# Fitting a nanobody to a DUF6088 family protein

A tryptophan on a loop stands out at this site on a DUF6088 family protein from Pseudomonadota. Near it lie a largely nonpolar helix and an arginine-rich strand. The binder is a nanobody, and all structures and binding outcomes here come from computation, with nothing measured.

Target sequence: MKNISESCFYFIAGHGKGWAFSPSDLAGRFSRQQADNLLSDLTWQGKIRRVARGMYDYPRYSELLQMTLAPDIAEVAAAYARKFGWRIEVSGESALNLLGVSTQV

Starting nanobody: QVQLVESGGGLVQPGGSLRLSCAASRSISSFFTVGWYRQAPGKERESVASHIGGAFVGYADSVKGRFTISRDNAKNTVYLQMNSLKPEDTAVYYCTTWDLARSEESWGQGTQVTVSS

Folding the sequences together gives this model.
Amino acid sequence: MKNISESCFYFIAGHGKGWAFSPSDLAGRFSRQQADNLLSDLTWQGKIRRVARGMYDYPRYSELLQMTLAPDIAEVAAAYARKFGWRIEVSGESALNLLGVSTQV
Amino acid sequence: QVQLVESGGGLVQPGGSLRLSCAASRSISSFFTVGWYRQAPGKERESVASHIGGAFVGYADSVKGRFTISRDNAKNTVYLQMNSLKPEDTAVYYCTTWDLARSEESWGQGTQVTVSS
């Protein structure tokens, strides 16, 4: 193993671009303190992106658009579910928009 | 920096309801997540509810079925409807946002909720 930062990044990259996660998803490989430090460092290096408090993704990049794509919302929601054991629900606004009964997004 | 102002807190009896509001100084549609945290005296701040990407909501187990987070983009306001309030819900409630483009977390100053007979 070359160094701990590369090991952490390879673990993240192994889940594929668009994966969202929190320090809790690293618990089997790194202590919480290590995970916090490594994710902060990888974020500073631009290798991962912080997408919310305690939430990160491995961002997708579009060569066509020459830009980093927005986070995959479902992946971020799944990361919240794993971190907190929460039930994640479609918002009432989104459910109404899907049914075509509301103009609110 | 966005300014977030919470309101709607107060003293309420057990079983009562309150609706918290969080007014933002600019469009809340630009925030990837908006959420509510709370901090009771002598305890760590905890996440209560999050509205994720405009499509999903999540709730802490302790408030599930009783609290509802929502947003009104036209009013730049995030809400937390709190029903069936219990003494253990007593805390300062904070609105938070994450601005993805700026990589910026913002917090309001908090609003006190006290559930007591």

Numbering runs sequentially along each chain. Replacements are always in the binder, and each mutant is built from and compared with the incumbent, the best design so far.

## The target's helix and arginine strand

Binder Thr33 grazes target Ala52 and Tyr80, Phe56 nestles among target Ile73, Ala74, Ala77, Ile88 and Val90, and Glu105 pairs with target Arg53. Would T33W, F56Y and E105T make the complex more or less stable?

Far less stable, by prediction, with no reliable binding arrangement. Added bulk, a hydroxyl in a nonpolar patch and a lost charge are all possible causes.

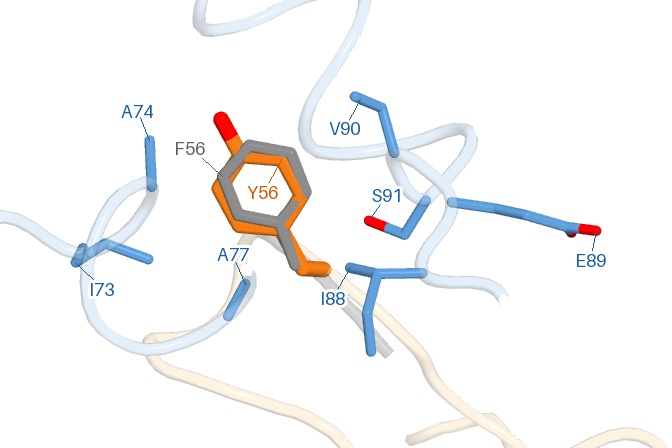
F56Y beside target Ile73, Ala77, Ile88 and Val90, with the old side chain gray, the new one orange and the target blue. The close-ups each come from a single predicted structure, whose polar contacts are dashed; the text goes by what most predictions agree on, which may be fewer bonds.

Binder Ser30, in CDR1, has no lasting contact with the target. Is binding preserved, improved or reduced by S30R?

Predicted binding is preserved, and the incumbent stays. The arginine finds no steady partner either, which probably explains the indifference.

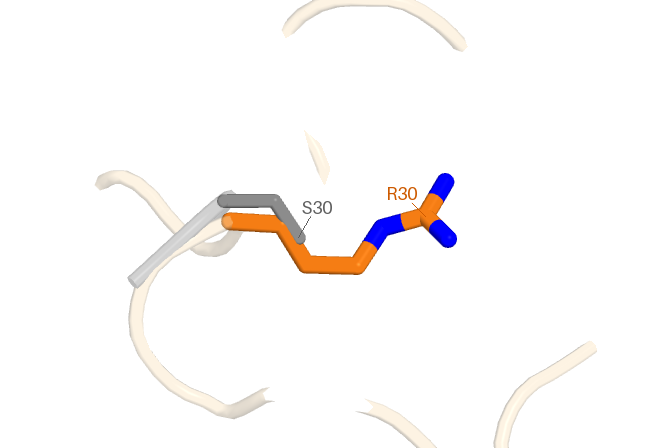
S30R, with no target residue near enough to draw.

Binder Trp98, in CDR3, lies against target Arg50, Val51 and Ala52 and hydrogen-bonds to the Val51 backbone. Is it true that W98F would impair recognition?

Not true: predicted recognition improves, and this mutant becomes the incumbent. Phenylalanine keeps those neighbors without the hydrogen bond. Binder Glu105 gains a salt bridge to target Arg50, and binder Ser47 reaches target Phe84. The smaller ring may let the surfaces settle together better.

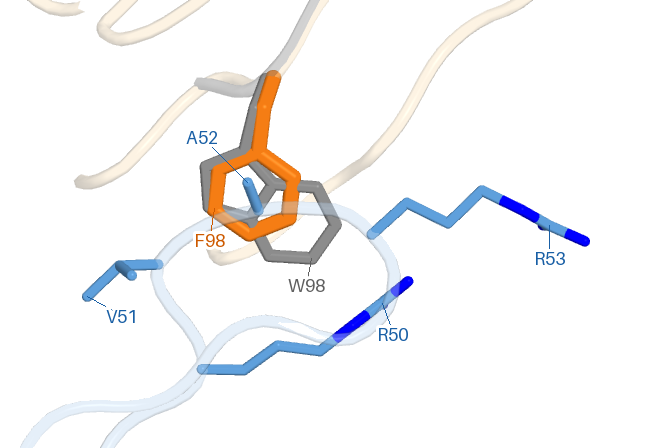
W98F against target Arg50, Val51, Ala52 and Arg53.

Binder Ser30 remains free, Phe98 covers target Arg50 to Ala52, and Glu105 bridges target Arg50 and Arg53. If we swap in S30R, F98W and E105D, does the binder hold on differently?

Yes, its modelled hold weakens. Tryptophan regains the hydrogen bond, Asp105 pairs only with target Arg53, and Arg30 stays unengaged. Undoing the earlier gain at position 98 is a plausible cause, though the aspartate may contribute.

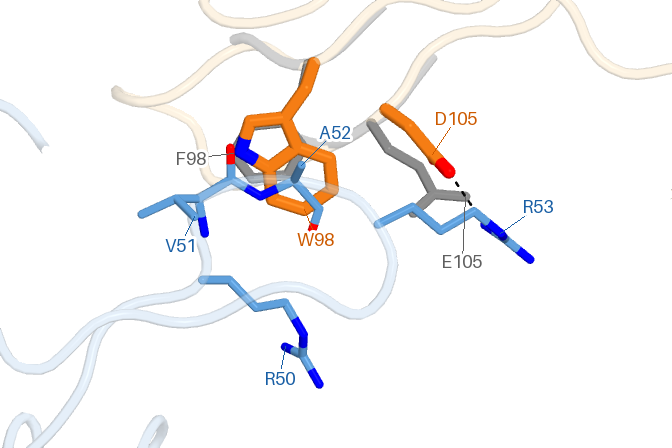
F98W and E105D beside target Arg50, Val51, Ala52 and Arg53.

## The nonpolar surface around target Ile73

Binder Gly53, in CDR2, only brushes target Ile73. Does G53Y strengthen binding?

No, predicted binding gets much weaker. The tyrosine rests on Ile73, but binder Ile52 loses target Val76 and binder Phe56 loses target Ala74. With these neighbors, the ring seems to displace existing packing.

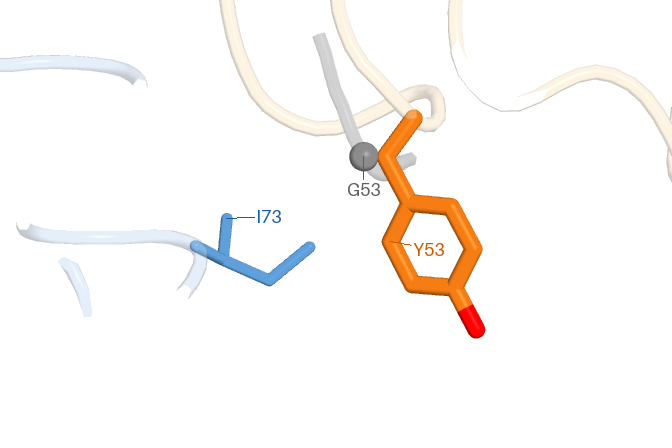
G53Y next to target Ile73.

Binder Phe32 touches target Val51, Pro71, Ile73 and Val76, Phe56 occupies its nonpolar patch, and Phe98 covers the strand. How do F32M, F56N and F98Y rate?

Harmful, most likely, according to the prediction. Met32 loses target Val51, Tyr98 loses target Arg50, and Asn56 keeps only target Ala77 and Ile88. Thinner packing could explain the decline, with no single replacement clearly responsible.

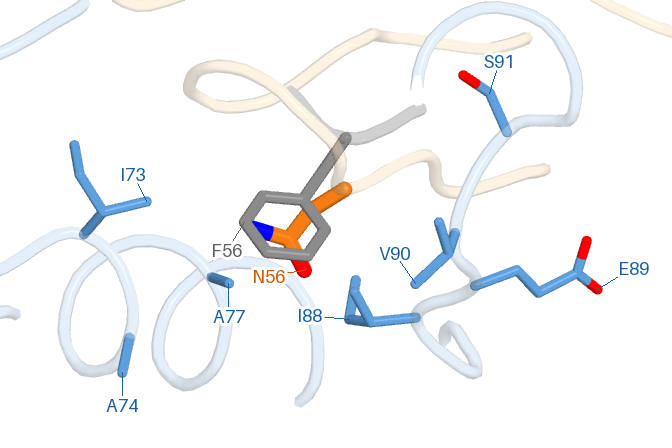
F56N facing target Ile73, Ala74, Ala77, Ile88 and Val90.

Binder Gly58 and Tyr59 skim the target loop around Trp86 and Arg87, while Leu100 meets target Val51 and Pro71. Would G58A, Y59L and L100T raise or lower stability?

Computed stability falls. Ala58 leans on target Trp86, and Leu59 remains peripheral. Thr100 reaches target Arg49 and hydrogen-bonds to the Val51 backbone but leaves Pro71, while binder Phe32 loses Val51. The new bond may not repay the lost nonpolar cover.

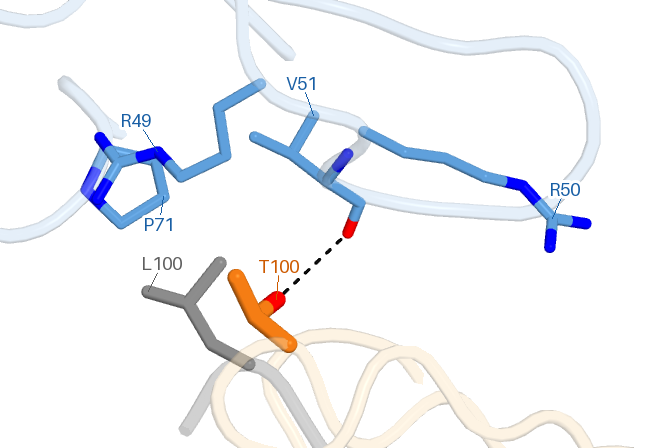
L100T among target Arg49, Arg50, Val51 and Pro71.

Binder Phe32 and Phe98 flank target Val51, and Gly58 sits lightly by target Trp86. Do F32L, G58A and F98I preserve, improve or reduce binding?

Predicted binding is greatly reduced, and no dependable placement emerges. Branched side chains may be poor substitutes for the flat rings, although the alanine cannot be cleared.

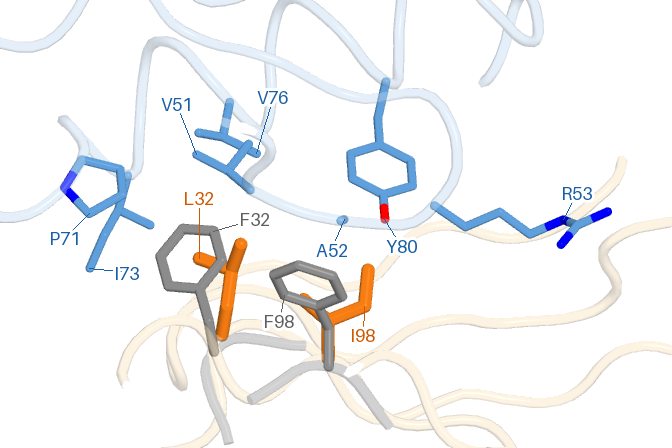
F32L and F98I, laid onto the earlier design's pose, near target Val51, Ala52, Pro71, Ile73 and Val76.

Binder Phe56 lies between the target's helix and Ile88, Gly58 borders target Arg87, and Leu100 touches target Val51 and Pro71. Is it true that F56Y, G58Q and L100A would impair recognition?

True: predicted recognition suffers badly, leaving the binder's position uncertain. Added polarity in CDR2 and a shortened side chain in CDR3 could each contribute.

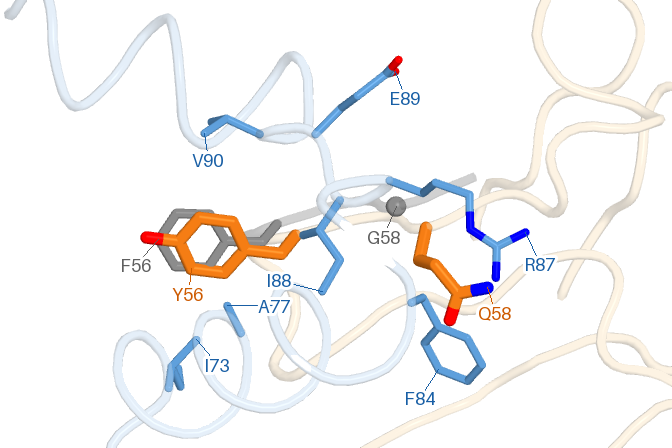
F56Y and G58Q near target Ile73, Ala77, Phe84, Arg87 and Ile88.

Binder Phe32 and Phe56 both press on target Ile73, which Gly53 just reaches. With F32L, G53K and F56D swapped in, does the hold change?

Yes, the modelled hold is far poorer, with no trustworthy fit. Burying charges against this nonpolar surface would probably be costly, and the mutant also gives up aromatic packing.

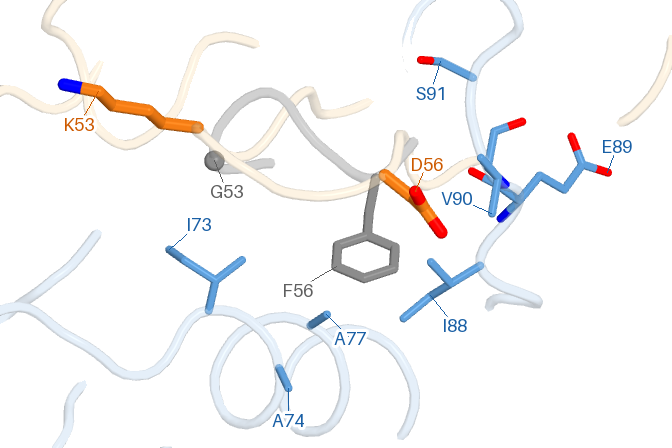
F56D and G53K by target Ile73, Ala74, Ala77 and Ile88.

## The target loop from Trp86 to Ser91

Binder Ala55 and Val57 form backbone hydrogen bonds with target Ser91 and Glu89, respectively. Val57 also rests against both, and Gly58 skirts target Trp86 to Ile88. Do A55V, V57S and G58N strengthen binding?

No, predicted binding is much weaker. Val55 loses the Ser91 bond, Ser57 keeps its backbone bond without the packing, and Asn58 makes only glancing contact. The strand-like pairing seems to loosen.

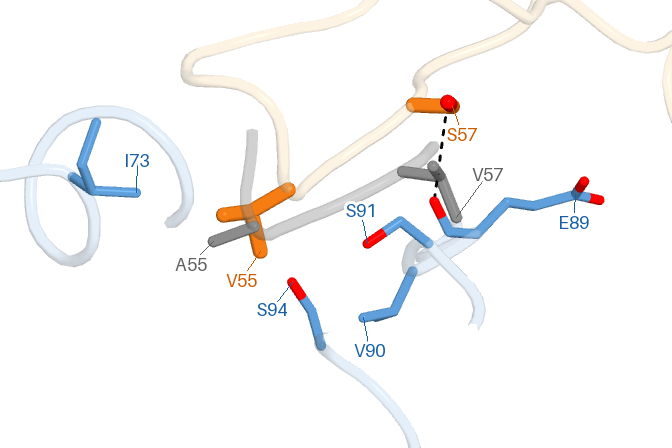
A55V and V57S along target Glu89, Val90, Ser91 and Ser94.

Binder Phe32 spans target Val51, Pro71, Ile73 and Val76, Ile52 meets target Val76, Ala77 and Tyr80, and Ala55 bonds to target Ser91. How should we rate F32Y, I52F and A55I?

Probably harmful to predicted binding. Tyr32 hydrogen-bonds to the target backbone from Pro71 to Ile73 but loses Val51. Phe52 trades target Val76 for Ile73, and Ile55 still bonds to Ser91. These contacts do not clearly explain the decline.

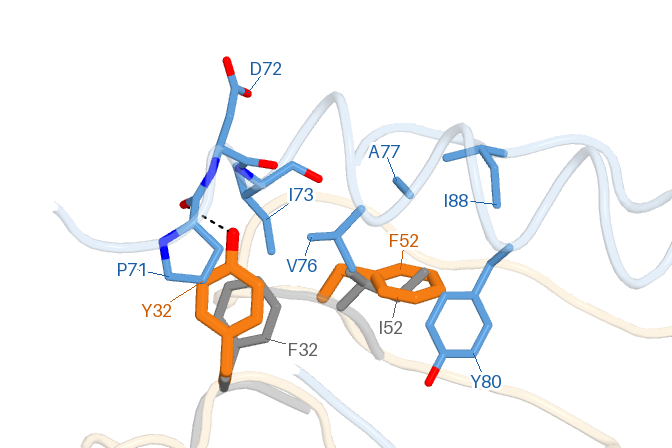
F32Y and I52F near target Pro71, Asp72, Ile73, Val76 and Tyr80.

Binder Ser50 touches target Trp86, Tyr59 grazes the same loop, and Glu105 pairs with target Arg50 and Arg53. Would S50A, Y59N and E105D leave the complex more or less stable?

More stable, by prediction, so these replacements enter the incumbent. Ala50 meets target Tyr80, and Asn59 stays marginal. Asp105 bridges target Arg50 while lying against Arg53, and binder Ser103 gains a backbone hydrogen bond with Arg50. Alanine may suit the aromatic surroundings better than serine, but the credit cannot be divided.

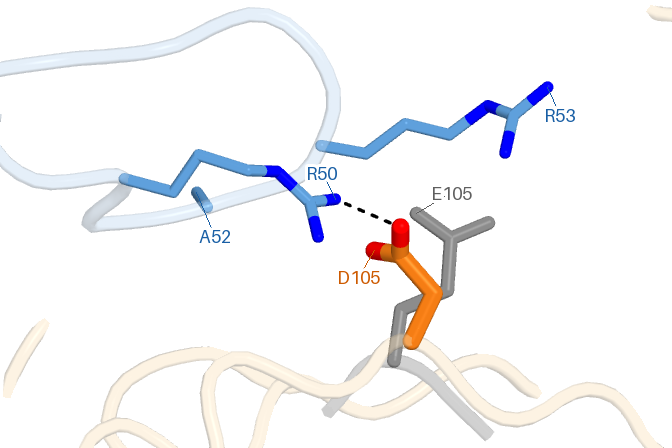
E105D beside target Arg50, Ala52 and Arg53.

Binder Gly53 is just within reach of target Ile73, Phe56 fills the neighboring patch, and Val57 lies along target Glu89 and Ser91. Is binding preserved, improved or reduced after G53S, F56V and V57R?

It is sharply reduced in the prediction. Ser53 contacts Ile73 and Arg57 forms a salt bridge with Glu89, but Val56 touches only target Ile73 and Leu98. Binder Ala50 also loses target Tyr80. The new charge pair apparently cannot offset the lost packing.

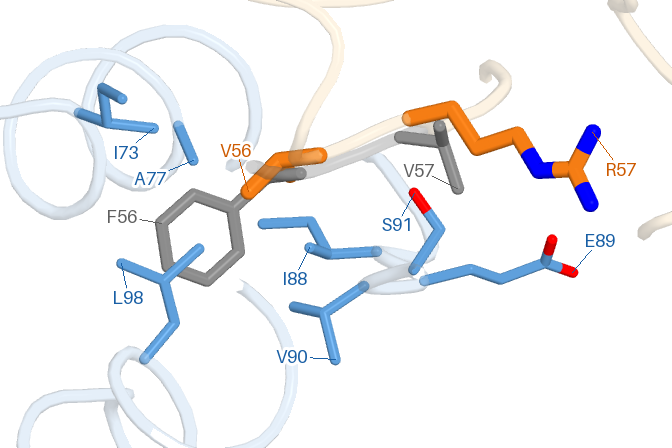
F56V and V57R near target Ile73, Ile88, Glu89 and Leu98.

## Around target Tyr80 and Val51

Binder Thr33 rests on target Ala52, Gly53 brushes target Ile73, and the Gly54 backbone bonds to target Ser94. Is it true that T33D, G53Y and G54D would impair recognition?

Not true: predicted recognition improves, making this the incumbent. Asp33 hydrogen-bonds to target Tyr80, and Asp54 makes backbone hydrogen bonds with target Ser91 and Ser94. Tyr53 covers Ile73 and bonds to the target's Val51 backbone, while binder Phe32 loses Val51, Pro71 and Ile73. G53Y alone was strongly unfavorable in an earlier background, so its value seems to depend on its neighbors, which may now let it take over Phe32's role.

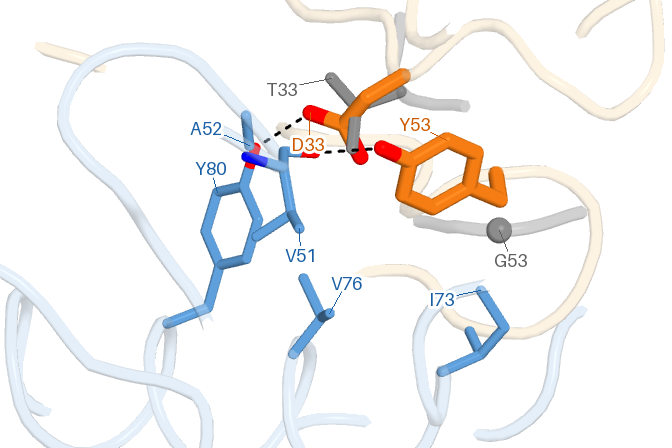
T33D and G53Y among target Val51, Ala52, Ile73, Val76 and Tyr80.

Binder Val57 lies against target Glu89 and Ser91, Asn59 skims target Trp86 and Arg87, and Phe98 covers target Arg50 to Ala52. If we swap in V57T, N59Y and F98W, does the binder hold differently?

Yes, its predicted hold is much weaker. Thr57 retains only the backbone bond, Tyr59 stays peripheral, and Trp98 again bonds to target Val51. Binder Asp33, Tyr37 and Ala50 lose packing against target Ala52, Arg53 and Tyr80, respectively. The larger ring may unsettle them, though the other replacements could share the blame.

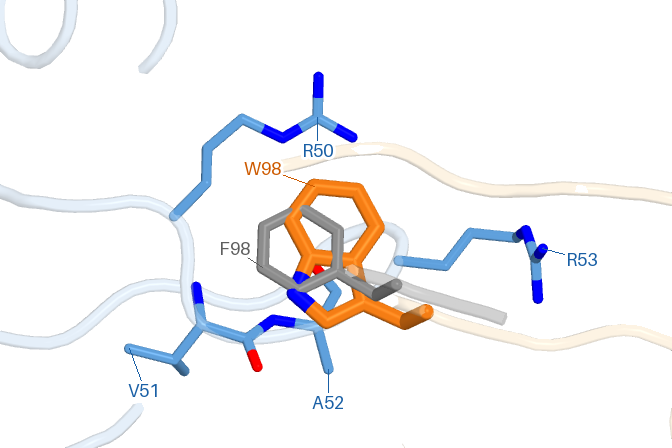
F98W against target Arg50, Val51, Ala52 and Arg53.

## The whole interface

The best design carries T33D, S50A, G53Y, G54D, Y59N, W98F and E105D. It is predicted to bind far better than the start, with a confidently modelled interface.

Final nanobody: QVQLVESGGGLVQPGGSLRLSCAASRSISSFFDVGWYRQAPGKERESVAAHIYDAFVGNADSVKGRFTISRDNAKNTVYLQMNSLKPEDTAVYYCTTFDLARSEDSWGQGTQVTVSS

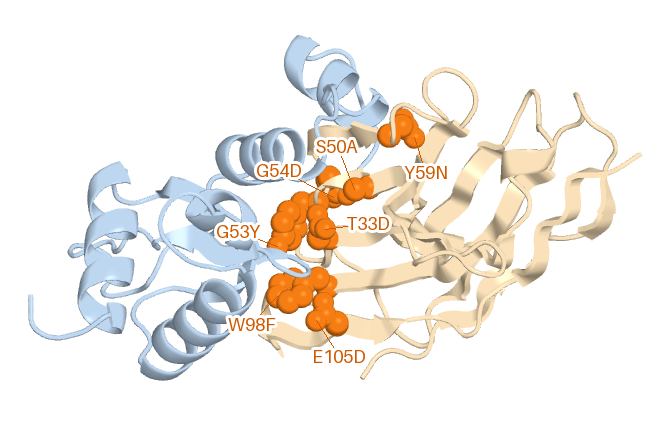
The final complex, with the target pale blue, the binder pale orange and side chains that differ from the start as orange spheres.

The predictions favor nonpolar cover from binder Ile52 and Phe56 over the target's helix and Ile88. Beside them, binder Ala55 and Val57 pair backbones with target Ser91 and Glu89, while small Ala50 fits against target Tyr80 and Trp86. On the arginine strand, they favor phenylalanine over tryptophan at binder position 98, leucine at 100 and an acidic side chain at 105. Binder Asp33, Tyr53 and Asp54 are supported only as a group.

They argue against replacing binder Phe56 or Gly58, or putting polar residues at 57, although those changes always came with others. Above all, they caution against trading broad nonpolar packing for an extra hydrogen bond or salt bridge.